The target was a bacterial protein containing a response regulatory domain, a fold typical of two-component signalling. Its binding site lay toward the C-terminus and comprised helical surface, a strand and the chain's tail.

Target sequence: MHILLVCDDAERGELFAQALKYADALITMCASPDEANAVMERLRANVLVVELRTAHDRARFIAAVRALPSERGGHVPALVLTGSHDDDEALRAAGFQLHLTMPVRAVELCDAVAMLAREPAAWPRL

Starting nanobody: QVQLQESGGGLVQAGGSLRLSCAASGSISNDPPMGWYRQAPGKQREFVAISYRSVTQYAGSVKGRFTISRDNAKNTVYLQMNSLEPEDTAVYYCNVRDDGTQYWGQGTQVTVSA

In silico complex, binder last:
Amino acid sequence: MHILLVCDDAERGELFAQALKYADALITMCASPDEANAVMERLRANVLVVELRTAHDRARFIAAVRALPSERGGHVPALVLTGSHDDDEALRAAGFQLHLTMPVRAVELCDAVAMLAREPAAWPRL
Amino acid sequence: QVQLQESGGGLVQAGGSLRLSCAASGSISNDPPMGWYRQAPGKQREFVAISYRSVTQYAGSVKGRFTISRDNAKNTVYLQMNSLEPEDTAVYYCNVRDDGTQYWGQGTQVTVSA
């Protein structure tokens, strides 16, 4: 399993990557949406894990991903991690399959990724 | 293969409660994702809740009112529905996602009267 971790805070990104090592996965870390988009041109991840500080960055990134054709990763299942009071329905409508509110435990993060990765053609619909 | 049997639906007044059950039988992998969807007349089937290990997710419209739980020893998932509203009226379907396949129950009718 290959995870593309997109996180715009280096310290939090390292903590998420460390937690995700328990999921028996290869992890590619990206510090920004632009870096993630560039990586997605040459890499097919099984799951996206996205933690971006602003709602604007989250919405713009996932919209760009979903505009890609399927064979270029446009349908890759995506987990979004946000701070407090974000709208689950808005995030799912934007193109994320699962939403976790921080703080998250390592087991919750790994279980969420495992759920998305098990059935890439049949991930949960909103 | 996997067979799903829902129960617990019925008619209830607004503000009331119901508990749905879904028993899974057959060849099931260890701890698959299990959940609930619903379909009101003239609408598309919509997500309600899902449970997988430590992960629990709810549709925004039911968050705080509905609770999913499971008994892995019985391969059974439950949906406790509180503070029911007429808008919750639908056929509720159990869903199990196992090894690349989705399995669905036949559905149980929930009707919430004003």

Residues were numbered sequentially along each chain, without an antibody scheme. No binder was made or assayed, and all structures and binding effects were computed. Each candidate carried edits to the nanobody and was compared with the parent, the best design up to that point.

The first candidate combined Arg53Leu in CDR2 with Asp98Glu in CDR3. Arg53 had rested against target Asp111, and the Asp98 backbone had hydrogen-bonded to target Glu119. With these edits applied, binding was expected to weaken. No reliable pose emerged, though removing a positive charge beside Asp111 may have contributed.

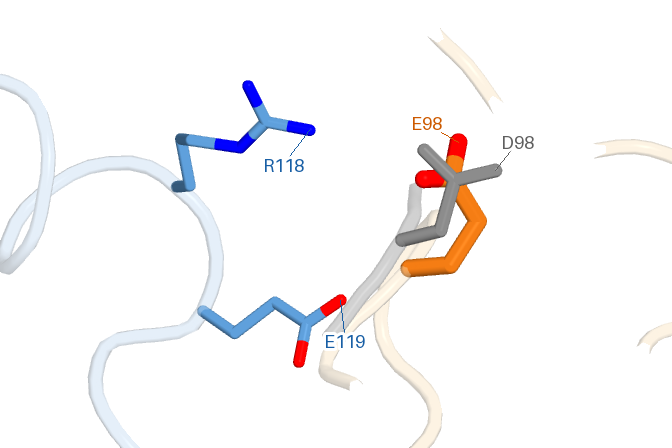
Asp98Glu near target Arg118 and Glu119, with the old side chain gray, the new one orange and target residues blue. Here and below, any dashes link polar atoms that lie close in one sampled model; a bond that most other predictions lack is treated as absent in the text.

Tyr52Trp and Gln102Leu altered a CDR2 ring lying against target Asp111, Ala114, Met115 and Arg118, and a CDR3 contact with target Ala122. Introduced into the parent, they produced a predicted loss in binding. The complex was uncertain, perhaps because the larger ring fitted poorly.

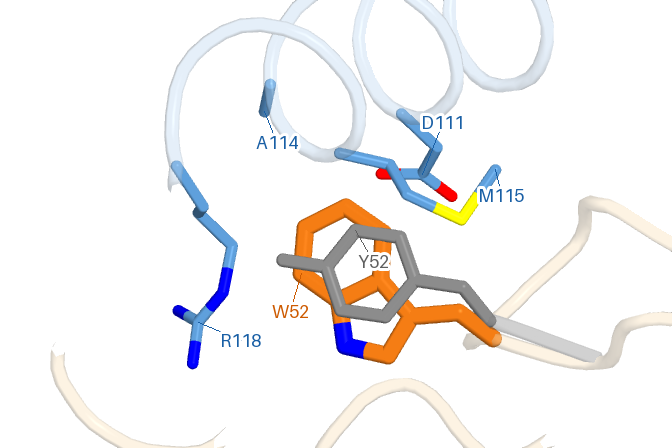
Tyr52Trp with target Asp111, Ala114, Met115 and Arg118.

Pro33Tyr replaced a CDR1 contact with target Met115, while Tyr58Asn replaced a CDR2 residue grazing target Asp88. The pair left predicted binding about the same and was not retained. Tyr33 hydrogen-bonded to the Met115 backbone and Asn58 to target Arg92, but binder Gln57 lost its bonds to target Arg92 and His99, so gains and losses plausibly cancelled.

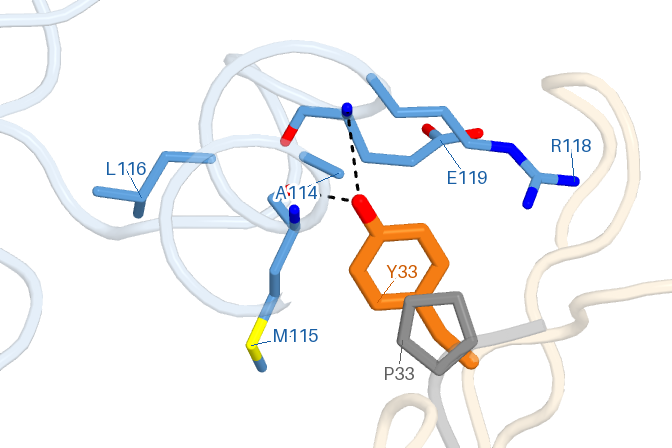
Pro33Tyr with target Met115, Arg118 and Glu119.

Tyr52Phe removed the hydroxyl from the CDR2 ring, and Val55Ile enlarged a residue touching target Asp111 and Ala112. Once they were applied, binding was expected to strengthen, and this candidate became the parent. Phe52 kept the ring's contacts, Ile55 additionally reached target Leu100, Glu108 and Met115, and binder Arg53 formed a salt bridge with Asp111. Fuller hydrophobic packing was a likely reason.

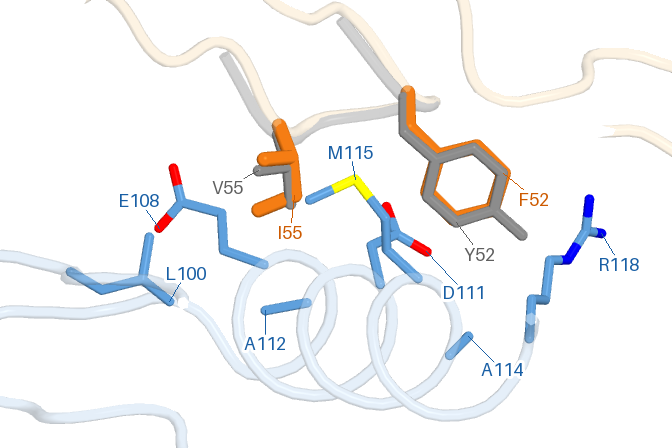
Val55Ile and Tyr52Phe with target Leu100, Asp111, Ala112 and Met115.

Phe52Leu, Arg53Thr and Arg97Lys changed that ring, the salt bridge to target Asp111, and a CDR3 arginine that paired with target Glu119 and lay against Trp123 and Pro124. Together they produced a large predicted loss. With no dependable pose, the three effects could not be separated.

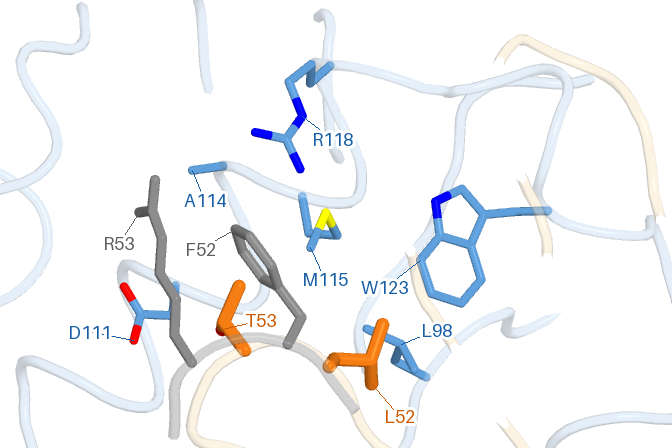
Phe52Leu and Arg53Thr with target Asp111, Met115 and Arg118.

Phe52Met and Ile55Lys replaced two hydrophobic residues that both touched target Asp111 and Met115. They severely impaired predicted binding. The arrangement was unresolved, but a charged lysine probably suited the patch around target Leu100 and Ala112 poorly.

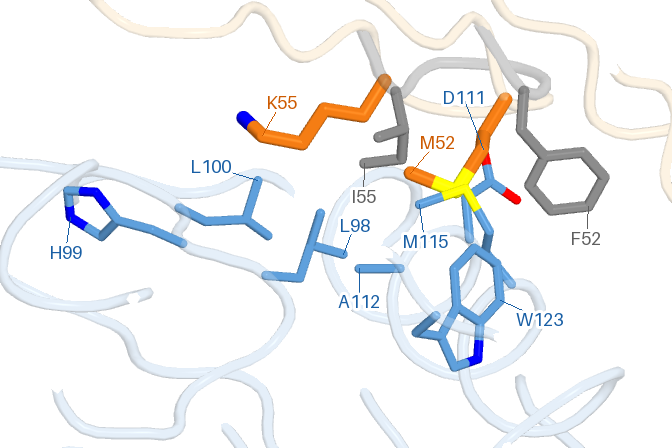
Ile55Lys and Phe52Met, laid onto the parent's pose, with target Leu100, Asp111 and Met115.

Ile50Leu and Ser54Arg, both in CDR2, altered a contact with target Met115 and a serine hydrogen-bonded to target Asp111 through backbone and side chain. With both applied, binding was expected to weaken sharply. No convincing complex formed, possibly because arginine was too long for the serine's place.

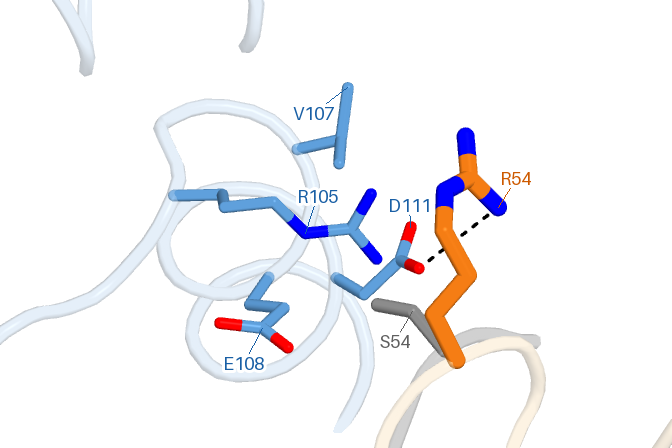
Ser54Arg with target Arg105, Val107, Glu108 and Asp111.

Ile50Pro changed the same Met115 contact, alongside Thr101Ser at a CDR3 position with no stable partner. In the parent, they produced a large predicted loss and an uncertain pose. Proline, lacking a backbone NH, may have distorted the strand leading into CDR2.

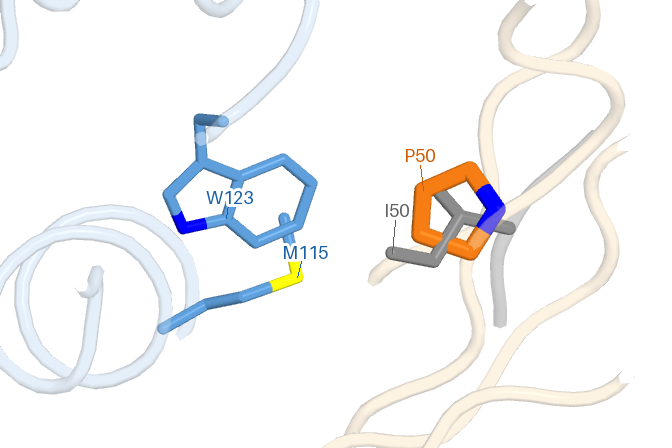
Ile50Pro with target Met115 and Trp123.

Ser54Asp and Arg97Tyr replaced the serine bonded to target Asp111 and the arginine paired with target Glu119. The combination greatly impaired predicted binding. Although the pose was unreliable, repulsion between the new aspartate and Asp111 was a reasonable explanation.

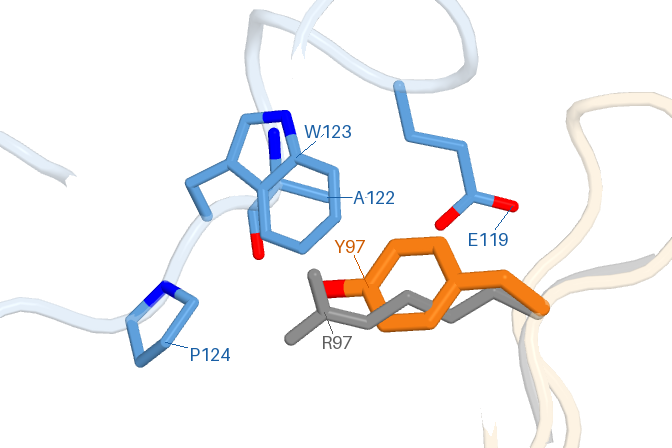
Arg97Tyr, laid onto the parent's pose, with target Glu119, Trp123 and Pro124.

Phe52Asp and Arg97Phe exchanged the ring beside target Asp111 and Met115 and, again, the partner of target Glu119. Binding was expected to fall steeply, and no pose could be trusted. Aspartate would have removed nonpolar surface while bringing a like charge toward Asp111.

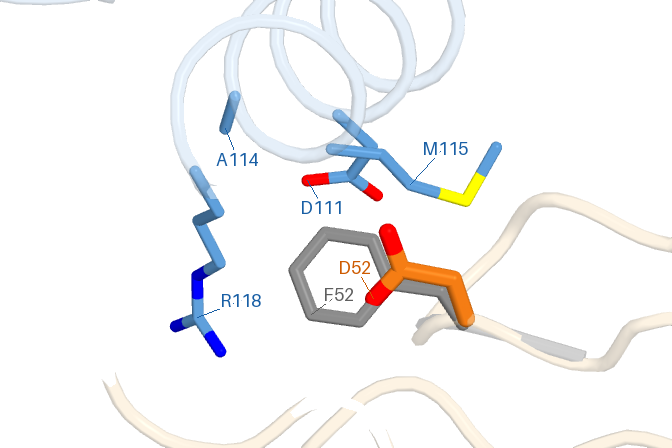
Phe52Asp, laid onto the parent's pose, with target Asp111, Met115 and Arg118.

Pro33Val replaced a residue now touching target Met115 and Arg118, and Gln102His one that only brushed target Glu119. They produced a predicted gain and were carried forward. Val33 made little contact, but His102 hydrogen-bonded to Glu119, and binder Asp31 gained a salt bridge to Arg118. These polar contacts may have outweighed the loss of packing between binder Ile55 and Met115.

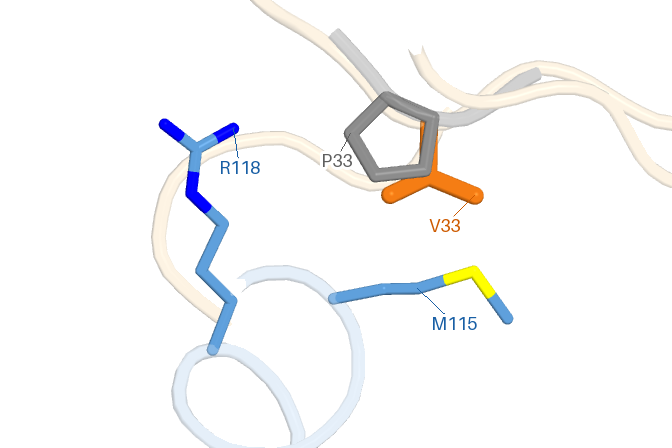
Pro33Val with target Met115 and Arg118.

Ile55Thr altered the packing against target Glu108, Asp111 and Ala112, while His102Val replaced the residue bonded to target Glu119. The pair strongly impaired predicted binding and left the pose in doubt. Threonine offered less hydrophobic surface and valine no side-chain hydrogen bond, so either could have been responsible.

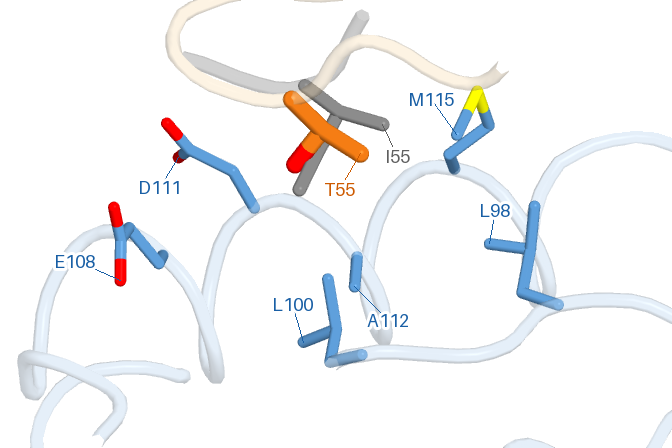
Ile55Thr with target Leu100, Glu108, Asp111 and Ala112.

Pro32Asn, Ile50Trp and Arg97His changed a CDR1 residue without a lasting contact, the isoleucine on target Met115, and the arginine against target Glu119. When they were applied, binding was expected to strengthen, giving a new parent. Asn32 remained unengaged, His97 met target Ala122, and Trp50 spanned target Leu98, Met115, Pro124 and Leu126. The broad indole probably covered this nonpolar surface as isoleucine, leucine and proline could not, although its effect was not isolated.

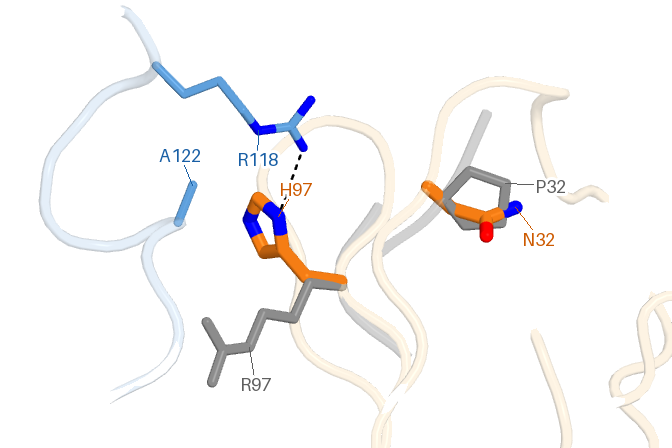
Arg97His and Pro32Asn with target Arg118 and Ala122, the old binder laid onto the new pose.

Val33Asp and His97Ile replaced contacts with target Met115 and Ala122, respectively, and Thr101Gly changed a residue with no regular partner. They produced a predicted gain, and all were kept. Asp33 formed a salt bridge with target Arg118, Ile97 lay against Ala122 and Pro124, and binder His102 bonded to the target Trp123 backbone, while Gly101 made no stable contact. Charge pairing and nonpolar packing on the tail were the likely benefits.

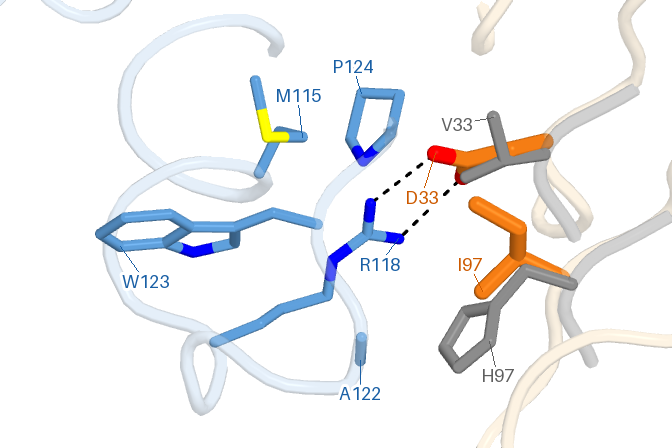
His97Ile and Val33Asp with target Arg118, Ala122 and Pro124.

Phe52Leu and Gln57Thr altered the ring on target Asp111 and Met115, and a CDR2 glutamine that touched target Leu98 and Leu126 and bonded to the His99 backbone. They markedly impaired predicted binding, leaving no credible pose. Leucine lacked the flat aromatic face, and threonine may have been too short to reach the strand.

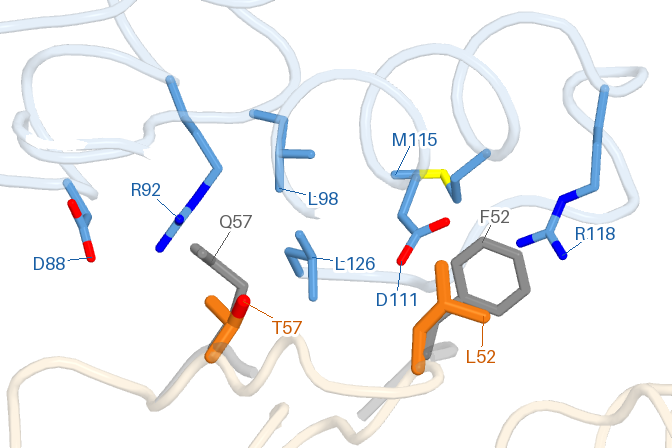
Gln57Thr and Phe52Leu, laid onto the parent's pose, with target Leu98, Asp111, Met115 and Leu126.

Asp33Tyr replaced the partner of target Arg118, and Ser54Tyr a serine bonded to target Asp111 and the backbones of Val107 and Glu108. With both applied, binding was expected to weaken greatly, and the complex was unresolved. Tyr33 had been tolerated earlier, which suggested crowding at position 54, though the salt bridge was also forfeited.

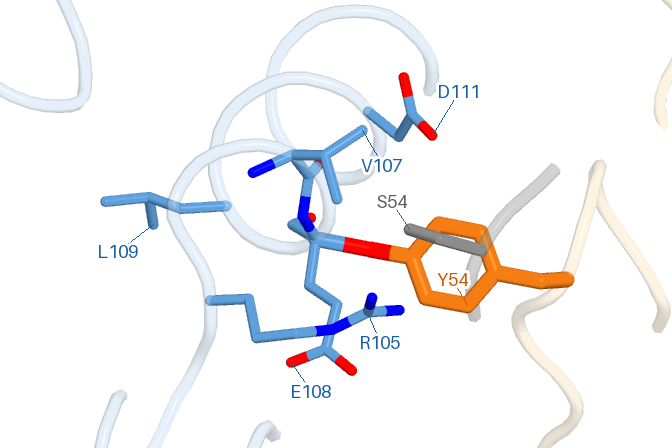
Ser54Tyr with target Val107, Glu108 and Asp111.

Gly101Thr restored the original residue where glycine had no persistent target contact. Alone, it produced a predicted gain and was adopted. Thr101 also lacked a stable partner, while binder Phe52 regained target Arg118 and Ile97 lost target Ala122. The contacts did not clearly explain the gain, though threonine may have steadied CDR3.

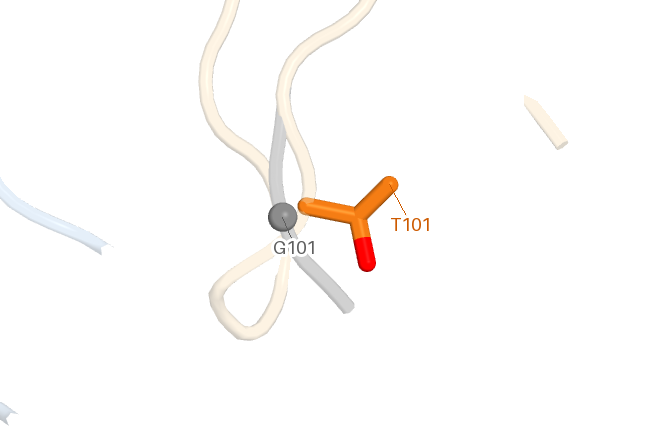
Gly101Thr, with no target residue close enough to be drawn.

That candidate was the best overall, with a confidently modelled interface and far better predicted binding than the start. It carried Pro32Asn, Pro33Asp, Ile50Trp, Tyr52Phe, Val55Ile, Arg97Ile and Gln102His.

Final nanobody: QVQLQESGGGLVQAGGSLRLSCAASGSISNDNDMGWYRQAPGKQREFVAWSFRSITQYAGSVKGRFTISRDNAKNTVYLQMNSLEPEDTAVYYCNVIDDGTHYWGQGTQVTVSA

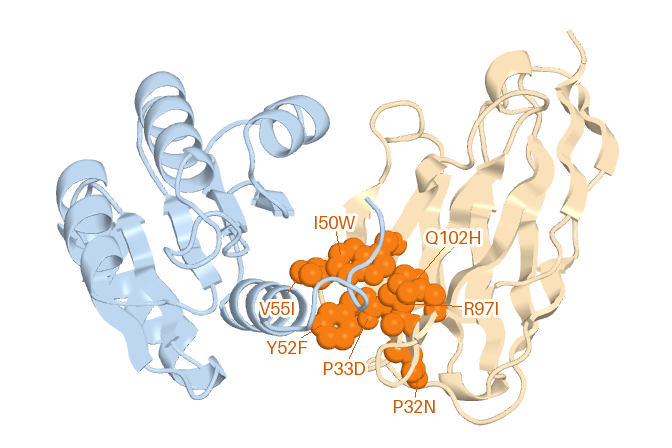
The final complex, with the target pale blue, the binder pale orange and side chains differing from the start as orange spheres.

The predictions favored an interface centered on CDR2, although most edits were assessed only in combination. Against the target helix, they favored phenylalanine at binder position 52 on Met115, arginine at 53 paired with Asp111, a small hydrogen-bonding serine at 54, and hydrophobic isoleucine at 55 on Ala112. Trp50 linked target Met115 to the tail, and Gln57 bonded to the target strand.

Around this core, they favored an acid at binder position 33 for target Arg118, isoleucine at 97 on Pro124, histidine at 102 for the tail backbone, and threonine over glycine at 101. Unedited framework residues also took part, with Tyr37, Phe47 and Lys63 meeting target Arg125, Leu126 and Asp88, respectively. The choices to avoid, each seen in candidates with weaker predicted binding, were nonaromatic residues or tryptophan at 52, loss of arginine at 53, bulk or charge at 54, polar residues at 55, and leucine or proline at 50.